# Mutating a minibinder against a bacterial four-helix bundle

A tyrosine on a helix near the end of the target, a bacterial four-helix bundle protein, offers its broad aromatic ring to several side chains of a 66-residue minibinder. All structures and binding effects described here are computed predictions, not measurements.

Target sequence: MAGFKSFEDLQCWKKARKLRVFVSKQLIAKFPDNEKYNLTSQIRNSSRSVGNNIAEGFGRFHYQENIQFCRIGRGSLFETLDHGITASDEGYINDDILIELRIHHDKTLLVLNGYIKYLNEQKNT

Starting binder: MEPSKEQKELAAFIKEAVERLGGYFFLFFPNILIDVKNSAVKAEIERRIAKLSDEEKDLVIDELIN

Modelled complex:
Amino acid sequence: MAGFKSFEDLQCWKKARKLRVFVSKQLIAKFPDNEKYNLTSQIRNSSRSVGNNIAEGFGRFHYQENIQFCRIGRGSLFETLDHGITASDEGYINDDILIELRIHHDKTLLVLNGYIKYLNEQKNT
Amino acid sequence: MEPSKEQKELAAFIKEAVERLGGYFFLFFPNILIDVKNSAVKAEIERRIAKLSDEEKDLVIDELIN
């Protein structure tokens, strides 16, 4: 196949996409309006940043640049979980929703770490 | 859609091999790329992956992530 590879085929991007959809469609709907420009905005931005950084790194020629963007995306993944924990601390979401966020976090982290390891191996060969 | 016993066993084998022997798996549809610090185990895993259809690979991927 003379096909073209896309970041859309990366499992880590697919999981990051599921995470940002979960945040936008299920999670922030439960936040009060007074968080619109605070916690709501912060978690929306951090959840989008995960996939955005994976995609931007994929467009870079050098493995080291790609890895650096993936590490930024991994940081945004943890930031998103922290914002979700904050929402739980404030009483905006219940334990079941926080558990669902943790599942998204864990699955995304697993496959993102695999990608970063692969890229490091490719950089060194 | 539910993975077969063989697909569940393959996913479990990959996870155990990476954990016990060191290495990683990288999931880039339809590819399941693995590197394990034991060439015979790596080759066996690669042989079993090579037999899978794209749909079967998706099921194994889901098991690996689950």
């Amino acid at each position: 196949m003379a096909g073209f590879k896309s970041f859309e085929d990366l499992q880590c991007w697919k999981k990051a996409r599921k995470l940002r959809v979960f945040v936008s469609k299920q999670l922030i709907a439960k936040f009060p309006d007074n968080e619109k420009y605070n916690l709501t905005s912060q978690i929306r931005n951090s959840s989008r940043s995960v996939g955005n950084n994976i995609a931007e790194g994929f467009g870079r020629f050098h493995y080291q640049e790609n890895i650096q963007f993936c590490r930024i995306g991994r940081g945004s993944l943890f930031e998103t979980l922290d914002h979700g924990i904050t929402a739980s601390d404030e009483g905006y979401i219940n334990d079941d929703i926080l558990i669902e966020l943790r599942i998204h976090h864990d699955k995304t982290l697993l496959v993102l770490n695999g990608y970063i390891k692969y890229l490091n191996e490719q950089k060194n060969t | 859609m539910e993975p077969s016993k063989e697909q569940k066993e393959l996913a479990a084998f990959i996870k155990e091999a990476v954990e016990r022997l060191g290495g990683y798996f990288f999931l880039f549809f339809p590819n399941i790329l693995i590197d394990v610090k034991n060439s015979a185990v790596k080759a066996e895993i690669e042989r079993r992956i090579a037999k899978l259809s794209d749909e079967e690979k998706d099921l194994v991927i889901d098991e690996l992530i689950n």

Each round mutates the reference, meaning the best binder so far. Mutated positions always belong to the binder.

1. Phe25→Leu replaces a first-strand ring that rests on target Leu110. Judge the variant: does predicted binding drop? Result: Yes, it drops, and the reference stays. No reliable bound arrangement emerges, so contacts cannot explain the loss.

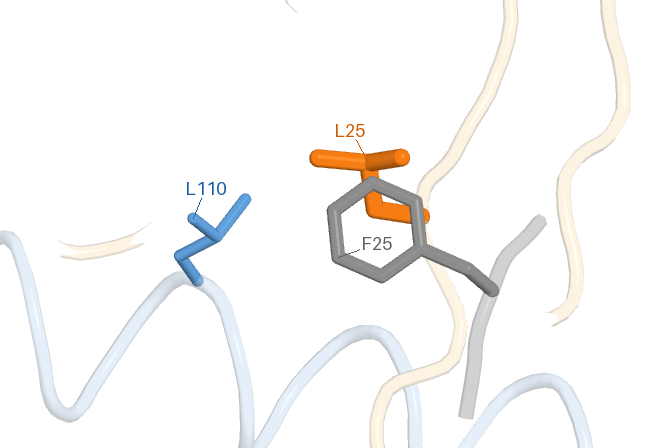
Phe25→Leu beside target Leu110, with the old side chain gray, the new one orange and the target blue. Dashes in these pictures mark polar contacts in a single prediction; the text follows the consensus of the predictions, so the two can differ.

2. Leu27, in the first strand, lies against target Gln11 and pairs with it through a backbone hydrogen bond. What does Leu27→Tyr do to the modelled strength of the complex? Result: It weakens it and is discarded. The binder's placement becomes uncertain; perhaps the bulkier ring disturbs the backbone pairing.

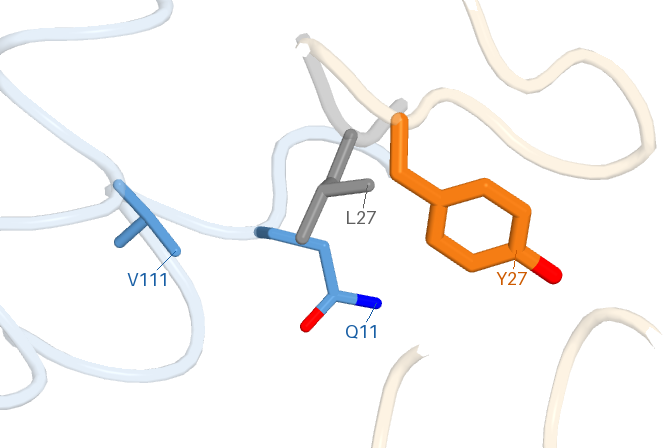
Leu27→Tyr with target Gln11 and Val111.

3. First-strand Phe28 touches target Asp9, Leu10 and Phe58, while Phe29, in the following loop, bonds backbone to backbone with Asp9. How do Phe28→Tyr and Phe29→Gly alter the interaction? Result: The predicted interaction is greatly enhanced, and both enter the reference. Tyr28 contacts target Phe4, Asp9 and Leu10. Gly29 keeps the Asp9 bond and adds one from its backbone to target Gln11, which binder Ile65 stops touching. Glycine's flexibility may help the loop settle, but neither mutation can be credited alone.

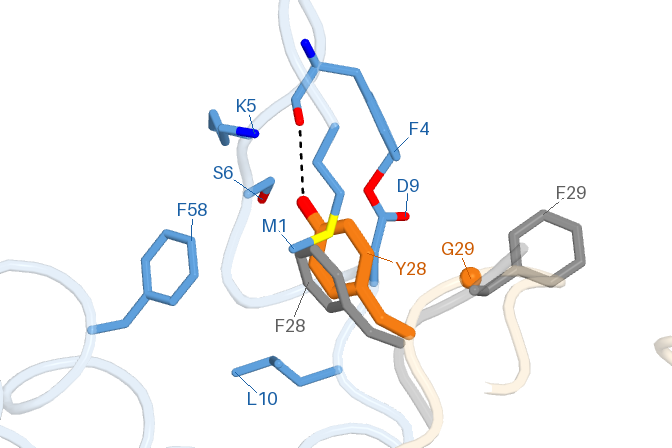
Phe28→Tyr and Phe29→Gly among target residues including Phe4, Asp9, Leu10 and Phe58.

4. Leu64, in the third helix, only grazes target Leu110. What is the binding consequence of Leu64→Arg? Result: Sharply reduced predicted binding, so leucine stays. The complex cannot be modelled reliably. A long, charged side chain may upset the binder's own packing here.

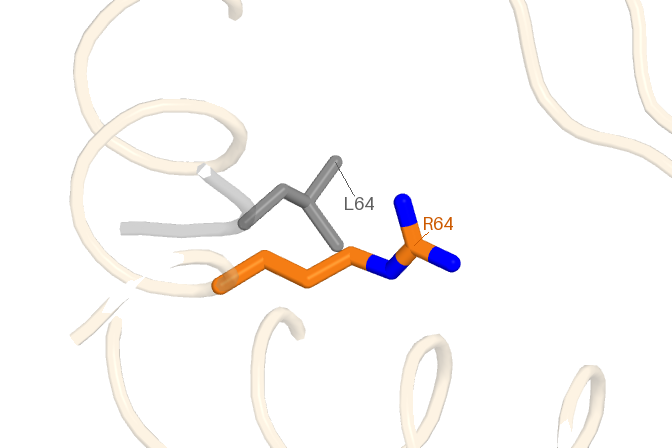
Leu64→Arg, with the variant laid onto the earlier design's pose.

5. First-strand Phe26 nestles against target Leu10, Tyr115 and Tyr118. Would you expect Phe26→Tyr to loosen the binder's hold? Result: Yes, the modelled hold loosens, and phenylalanine stays. The ring keeps its partners, but binder Tyr28 trades target Phe4 for Lys5, and binder Ile65 loses target Lys107. The added hydroxyl probably suits this largely nonpolar patch poorly.

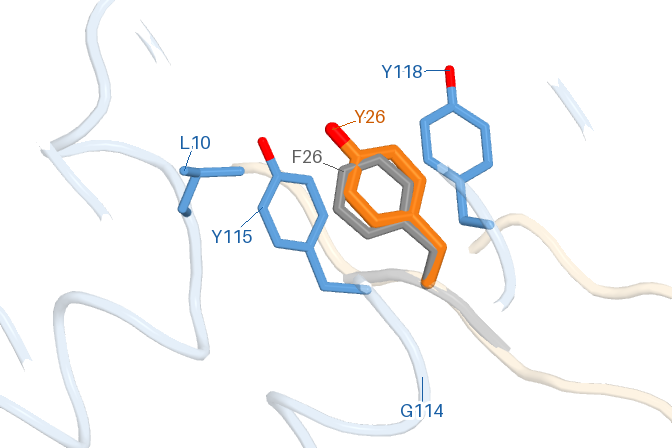
Phe26→Tyr with target Leu10, Gly114, Tyr115 and Tyr118.

6. Phe25→Val removes the first-strand ring lying on target Leu110. Would the variant bind better or worse than the reference? Result: Better, by prediction, and it becomes the reference. Val25 merely brushes target Gly114 and Tyr115. Target Glu121 gains a salt bridge with binder Lys37 and loses a hydrogen bond with binder Tyr24. Since leucine fared worse here, the benefit may come from β-branched valine's preference for strands.

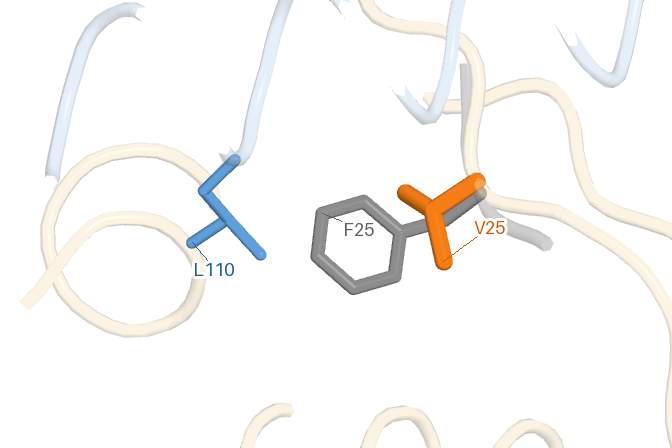
Phe25→Val with target Leu110.

7. Second-strand Leu33 touches target Tyr118 in the starting design but has no consistent partner in the reference. Judge Leu33→Phe: does predicted binding drop? Result: No, it climbs, and the mutation is carried forward. Phe33 meets target Phe4, suggesting that the ring spans a gap that leucine cannot.

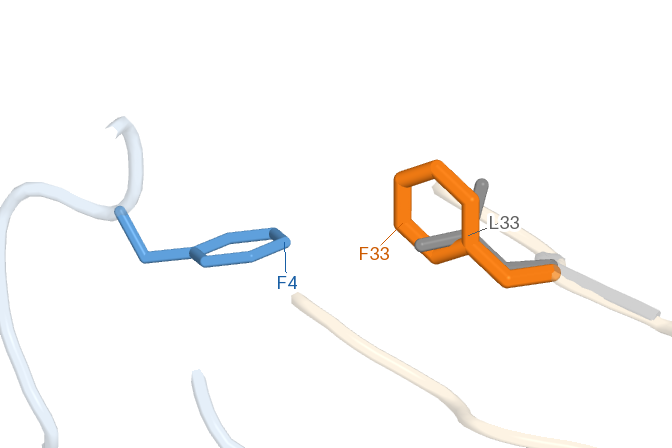
Leu33→Phe with target Phe4.

8. Tyr28 now lies against target Phe4, Asp9 and Leu10 and hydrogen-bonds to the backbone of target Lys5 and Ser6. Binder Phe33 also touches Phe4. What do Tyr28→Ala and Phe33→Tyr do to the strength of the complex? Result: They are predicted to weaken it greatly, and neither is kept. Both new residues touch Phe4, but position 28 loses its other contacts. That is a plausible cause, though the pair leaves each mutation's share unknown.

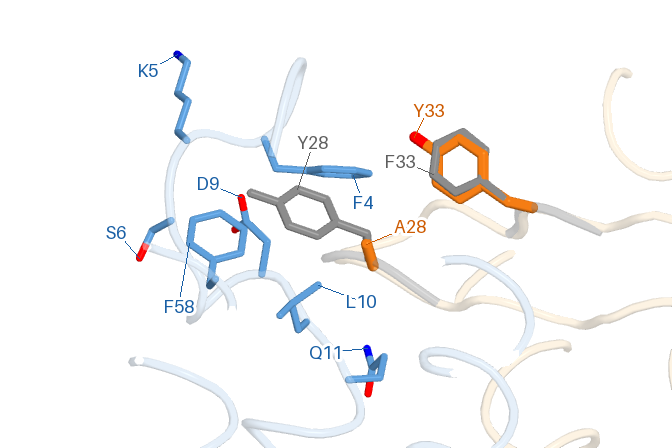
Tyr28→Ala and Phe33→Tyr among target residues including Phe4, Lys5, Ser6, Asp9 and Leu10.

9. Asn66, at the binder's tail, skims target Lys107. How does Asn66→Asp alter the interaction? Result: It leaves the computed interaction about the same, and the reference stands. Asp66 also only skims the lysine. Opposite charges likely gain little at a mobile, water-exposed chain end.

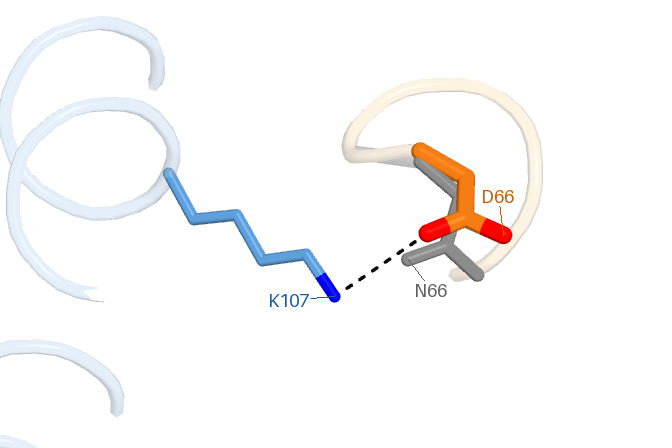
Asn66→Asp with target Lys107.

10. First-strand Tyr24 lies across target Lys117, Tyr118 and Glu121. How would you summarise the effect of Tyr24→Trp? Result: Essentially unaltered predicted binding, so tyrosine stays. Trp24 keeps those partners and hydrogen-bonds to Glu121. Either ring seems to cover this surface adequately, and the added bond may simply replace one to water.

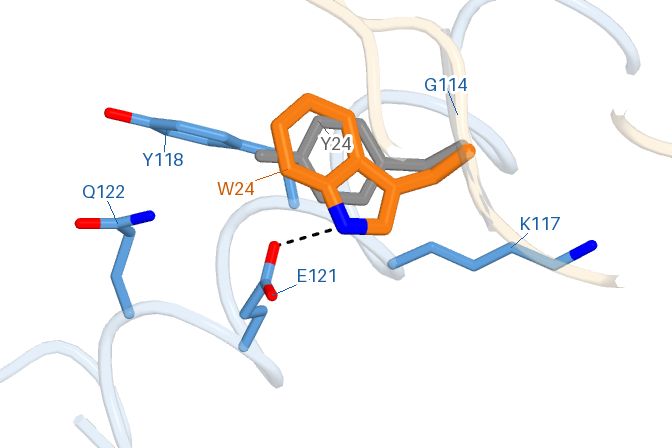
Tyr24→Trp with target Gly114, Lys117, Tyr118, Glu121 and Gln122.

11. Leu27 pairs with target Gln11, while Tyr28 engages target Phe4, Lys5, Ser6, Asp9 and Leu10. Would you expect Leu27→Phe with Tyr28→Ala to loosen the hold? Result: Yes, the predicted hold loosens severely, and both are discarded. No dependable bound structure is available to separate their effects, though each echoes an earlier setback: a ring at 27 or alanine at 28.

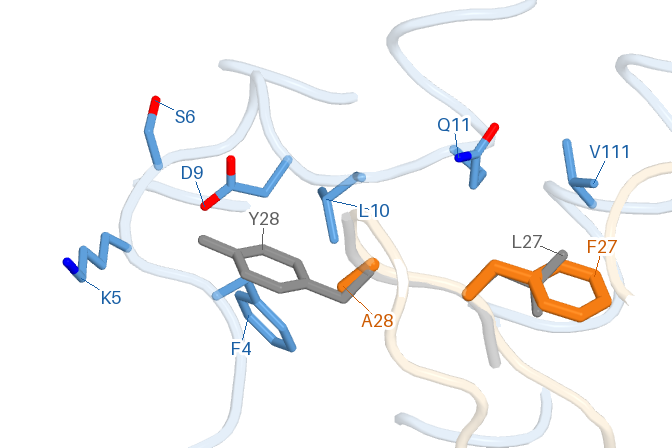
Leu27→Phe and Tyr28→Ala among target residues including Phe4, Asp9, Leu10 and Gln11.

12. Lys37, in a binder loop, forms a salt bridge with target Glu121. Would Lys37→His bind better or worse than the reference? Result: Neither; predicted binding is about the same, and lysine stays. His37 hardly reaches Glu121, which suggests that the bridge contributes little, as is common for ion pairs exposed to water.

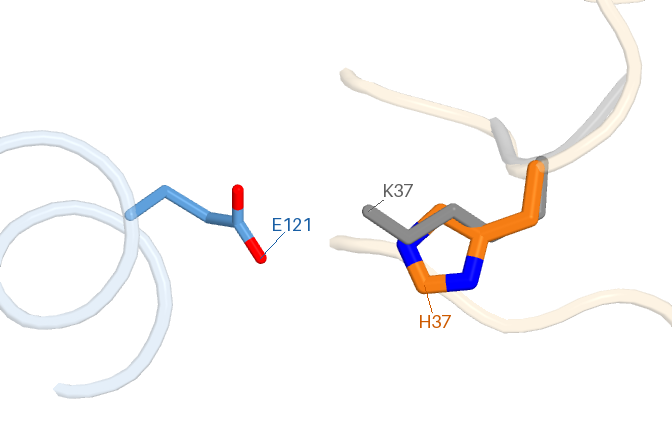
Lys37→His with target Glu121.

13. Gly23→Met changes a loop residue that brushes target Lys117, and Lys37→Val removes the lysine paired with target Glu121. Judge the variant: does predicted binding drop? Result: Yes, steeply, and the reference stands. Where the binder sits is now unclear. Histidine's tolerance at 37 casts suspicion on the loss of glycine's flexibility, but valine could carry its own cost.

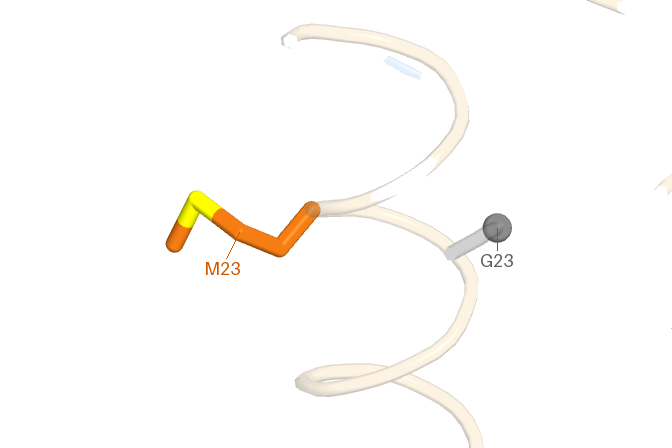
Gly23→Met, with the variant laid onto the earlier design's pose.

14. Phe33 meets target Phe4, and third-helix Ile65 rests on target Lys15, Lys107 and Val111. What do Phe33→Leu and Ile65→Val do to the modelled strength of the complex? Result: They weaken it greatly and are dropped. Leu33 finds no lasting partner, and Val65 keeps Lys15 and Val111 but loses Lys107. Round 7 implicates the missing ring, and the shorter valine may add to the loss.

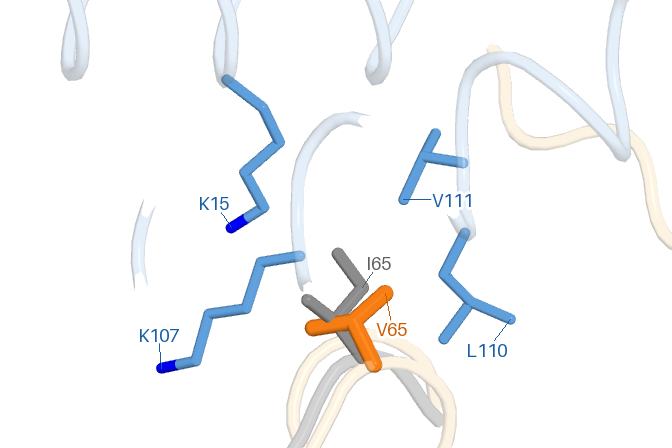
Ile65→Val with target Lys15, Lys107, Leu110 and Val111.

15. Leu27 lies against target Gln11, while Tyr28 touches target Phe4, Asp9 and Leu10 and bonds to Lys5 and Ser6. How do Leu27→Ser and Tyr28→Phe alter the interaction? Result: The predicted interaction is greatly diminished, and neither is kept. There is no trustworthy geometry to inspect. Losing nonpolar bulk at 27, the hydroxyl at 28, or both could be responsible.

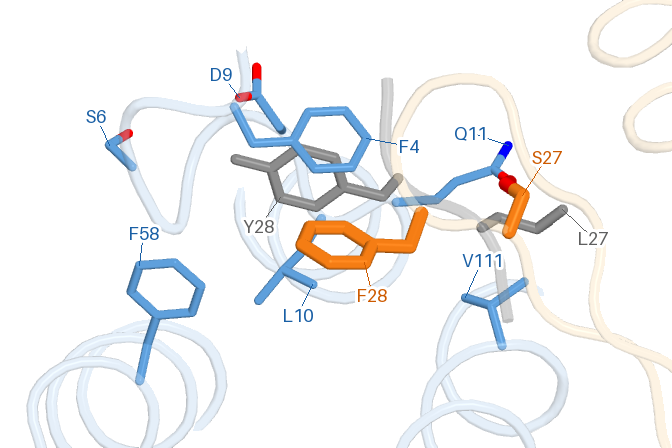
Leu27→Ser and Tyr28→Phe among target residues including Phe4, Ser6, Asp9, Leu10 and Gln11.

16. The backbone of Gly29 hydrogen-bonds to target Asp9 and Gln11, and third-helix Ile61 lightly touches Gln11. What is the binding consequence of Gly29→Glu with Ile61→Gln? Result: Greatly reduced predicted binding, so the reference stands. The binder shifts, and neither new residue holds a consistent target contact. Glutamate may strain the loop or repel Asp9, while polar glutamine may unsettle the helix's packing.

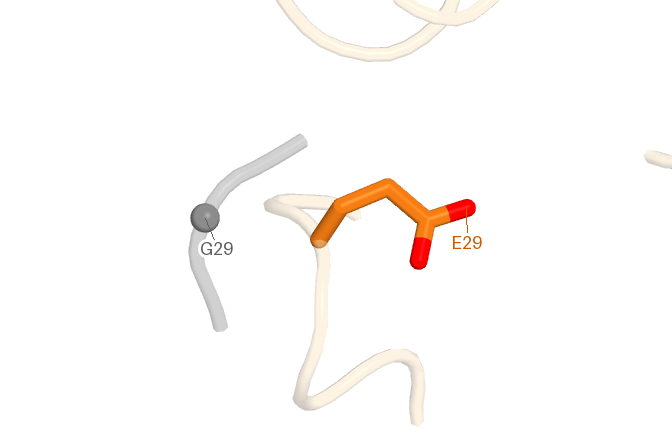
Gly29→Glu, with the old binder laid onto the new pose.

17. Tyr28→Ile replaces the side chain that touches target Phe4, Asp9 and Leu10 and bonds to the backbone of Lys5 and Ser6. Would you expect it to loosen the hold? Result: Yes, the computed hold loosens greatly, and tyrosine stays. Ile28 keeps the packing partners but lacks the hydrogen bonds, and binder Phe26 loses its contact with target Phe4. Nonpolar bulk alone appears insufficient here.

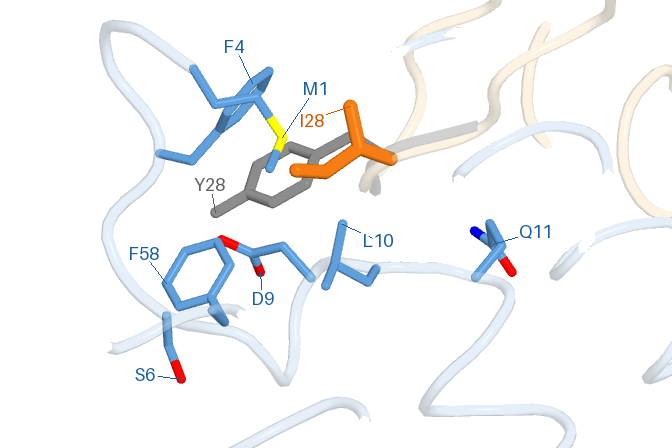
Tyr28→Ile among target residues including Phe4, Ser6, Asp9 and Leu10.

The best design overall is the reference from round 7, carrying Phe25→Val, Phe28→Tyr, Phe29→Gly and Leu33→Phe. It is predicted to bind far better than the start, and its interface is modelled with confidence.

Final binder: MEPSKEQKELAAFIKEAVERLGGYVFLYGPNIFIDVKNSAVKAEIERRIAKLSDEEKDLVIDELIN

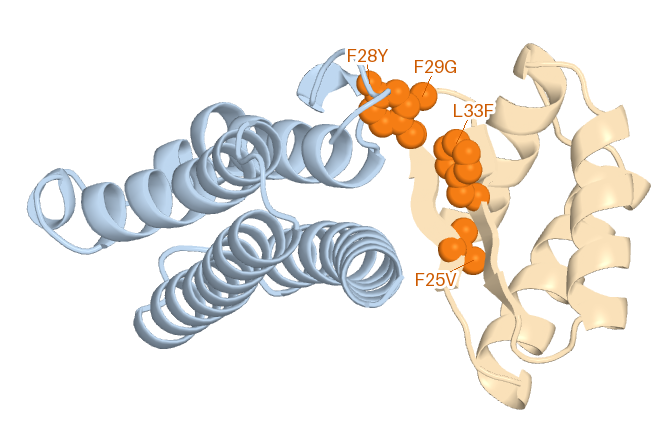
The whole final complex, with the target pale blue, the binder pale orange and side chains that differ from the start as orange spheres.

The predictions favor a binder whose first strand carries most of the interface. Position 28 does best with tyrosine, which combines packing against target Phe4, Asp9 and Leu10 with hydrogen bonds to the target's loop backbone. On either side, binder Leu27 and Gly29 pair their backbones with target Gln11 and Asp9, although glycine's contribution is never tested alone. Position 26 prefers phenylalanine against target Phe4, Leu10, Tyr115 and Tyr118, and another phenylalanine at 33 reaches Phe4. Valine suits position 25, probably by supporting the strand, and either tyrosine or tryptophan serves at 24. The favored third helix keeps nonpolar Leu64 and Ile65, the latter against target Lys15, Lys107 and Val111.

The predictions argue against leucine at 25, tyrosine at 26 or 27, isoleucine at 28 and arginine at 64. Replacing Gly23, Gly29 or Ile61, or shortening Ile65, also looks risky, though that evidence comes only from paired mutations. Histidine at 37 and aspartate at 66 change little, suggesting that peripheral charges matter less to this target than fitted rings and hydrogen bonds to its backbone.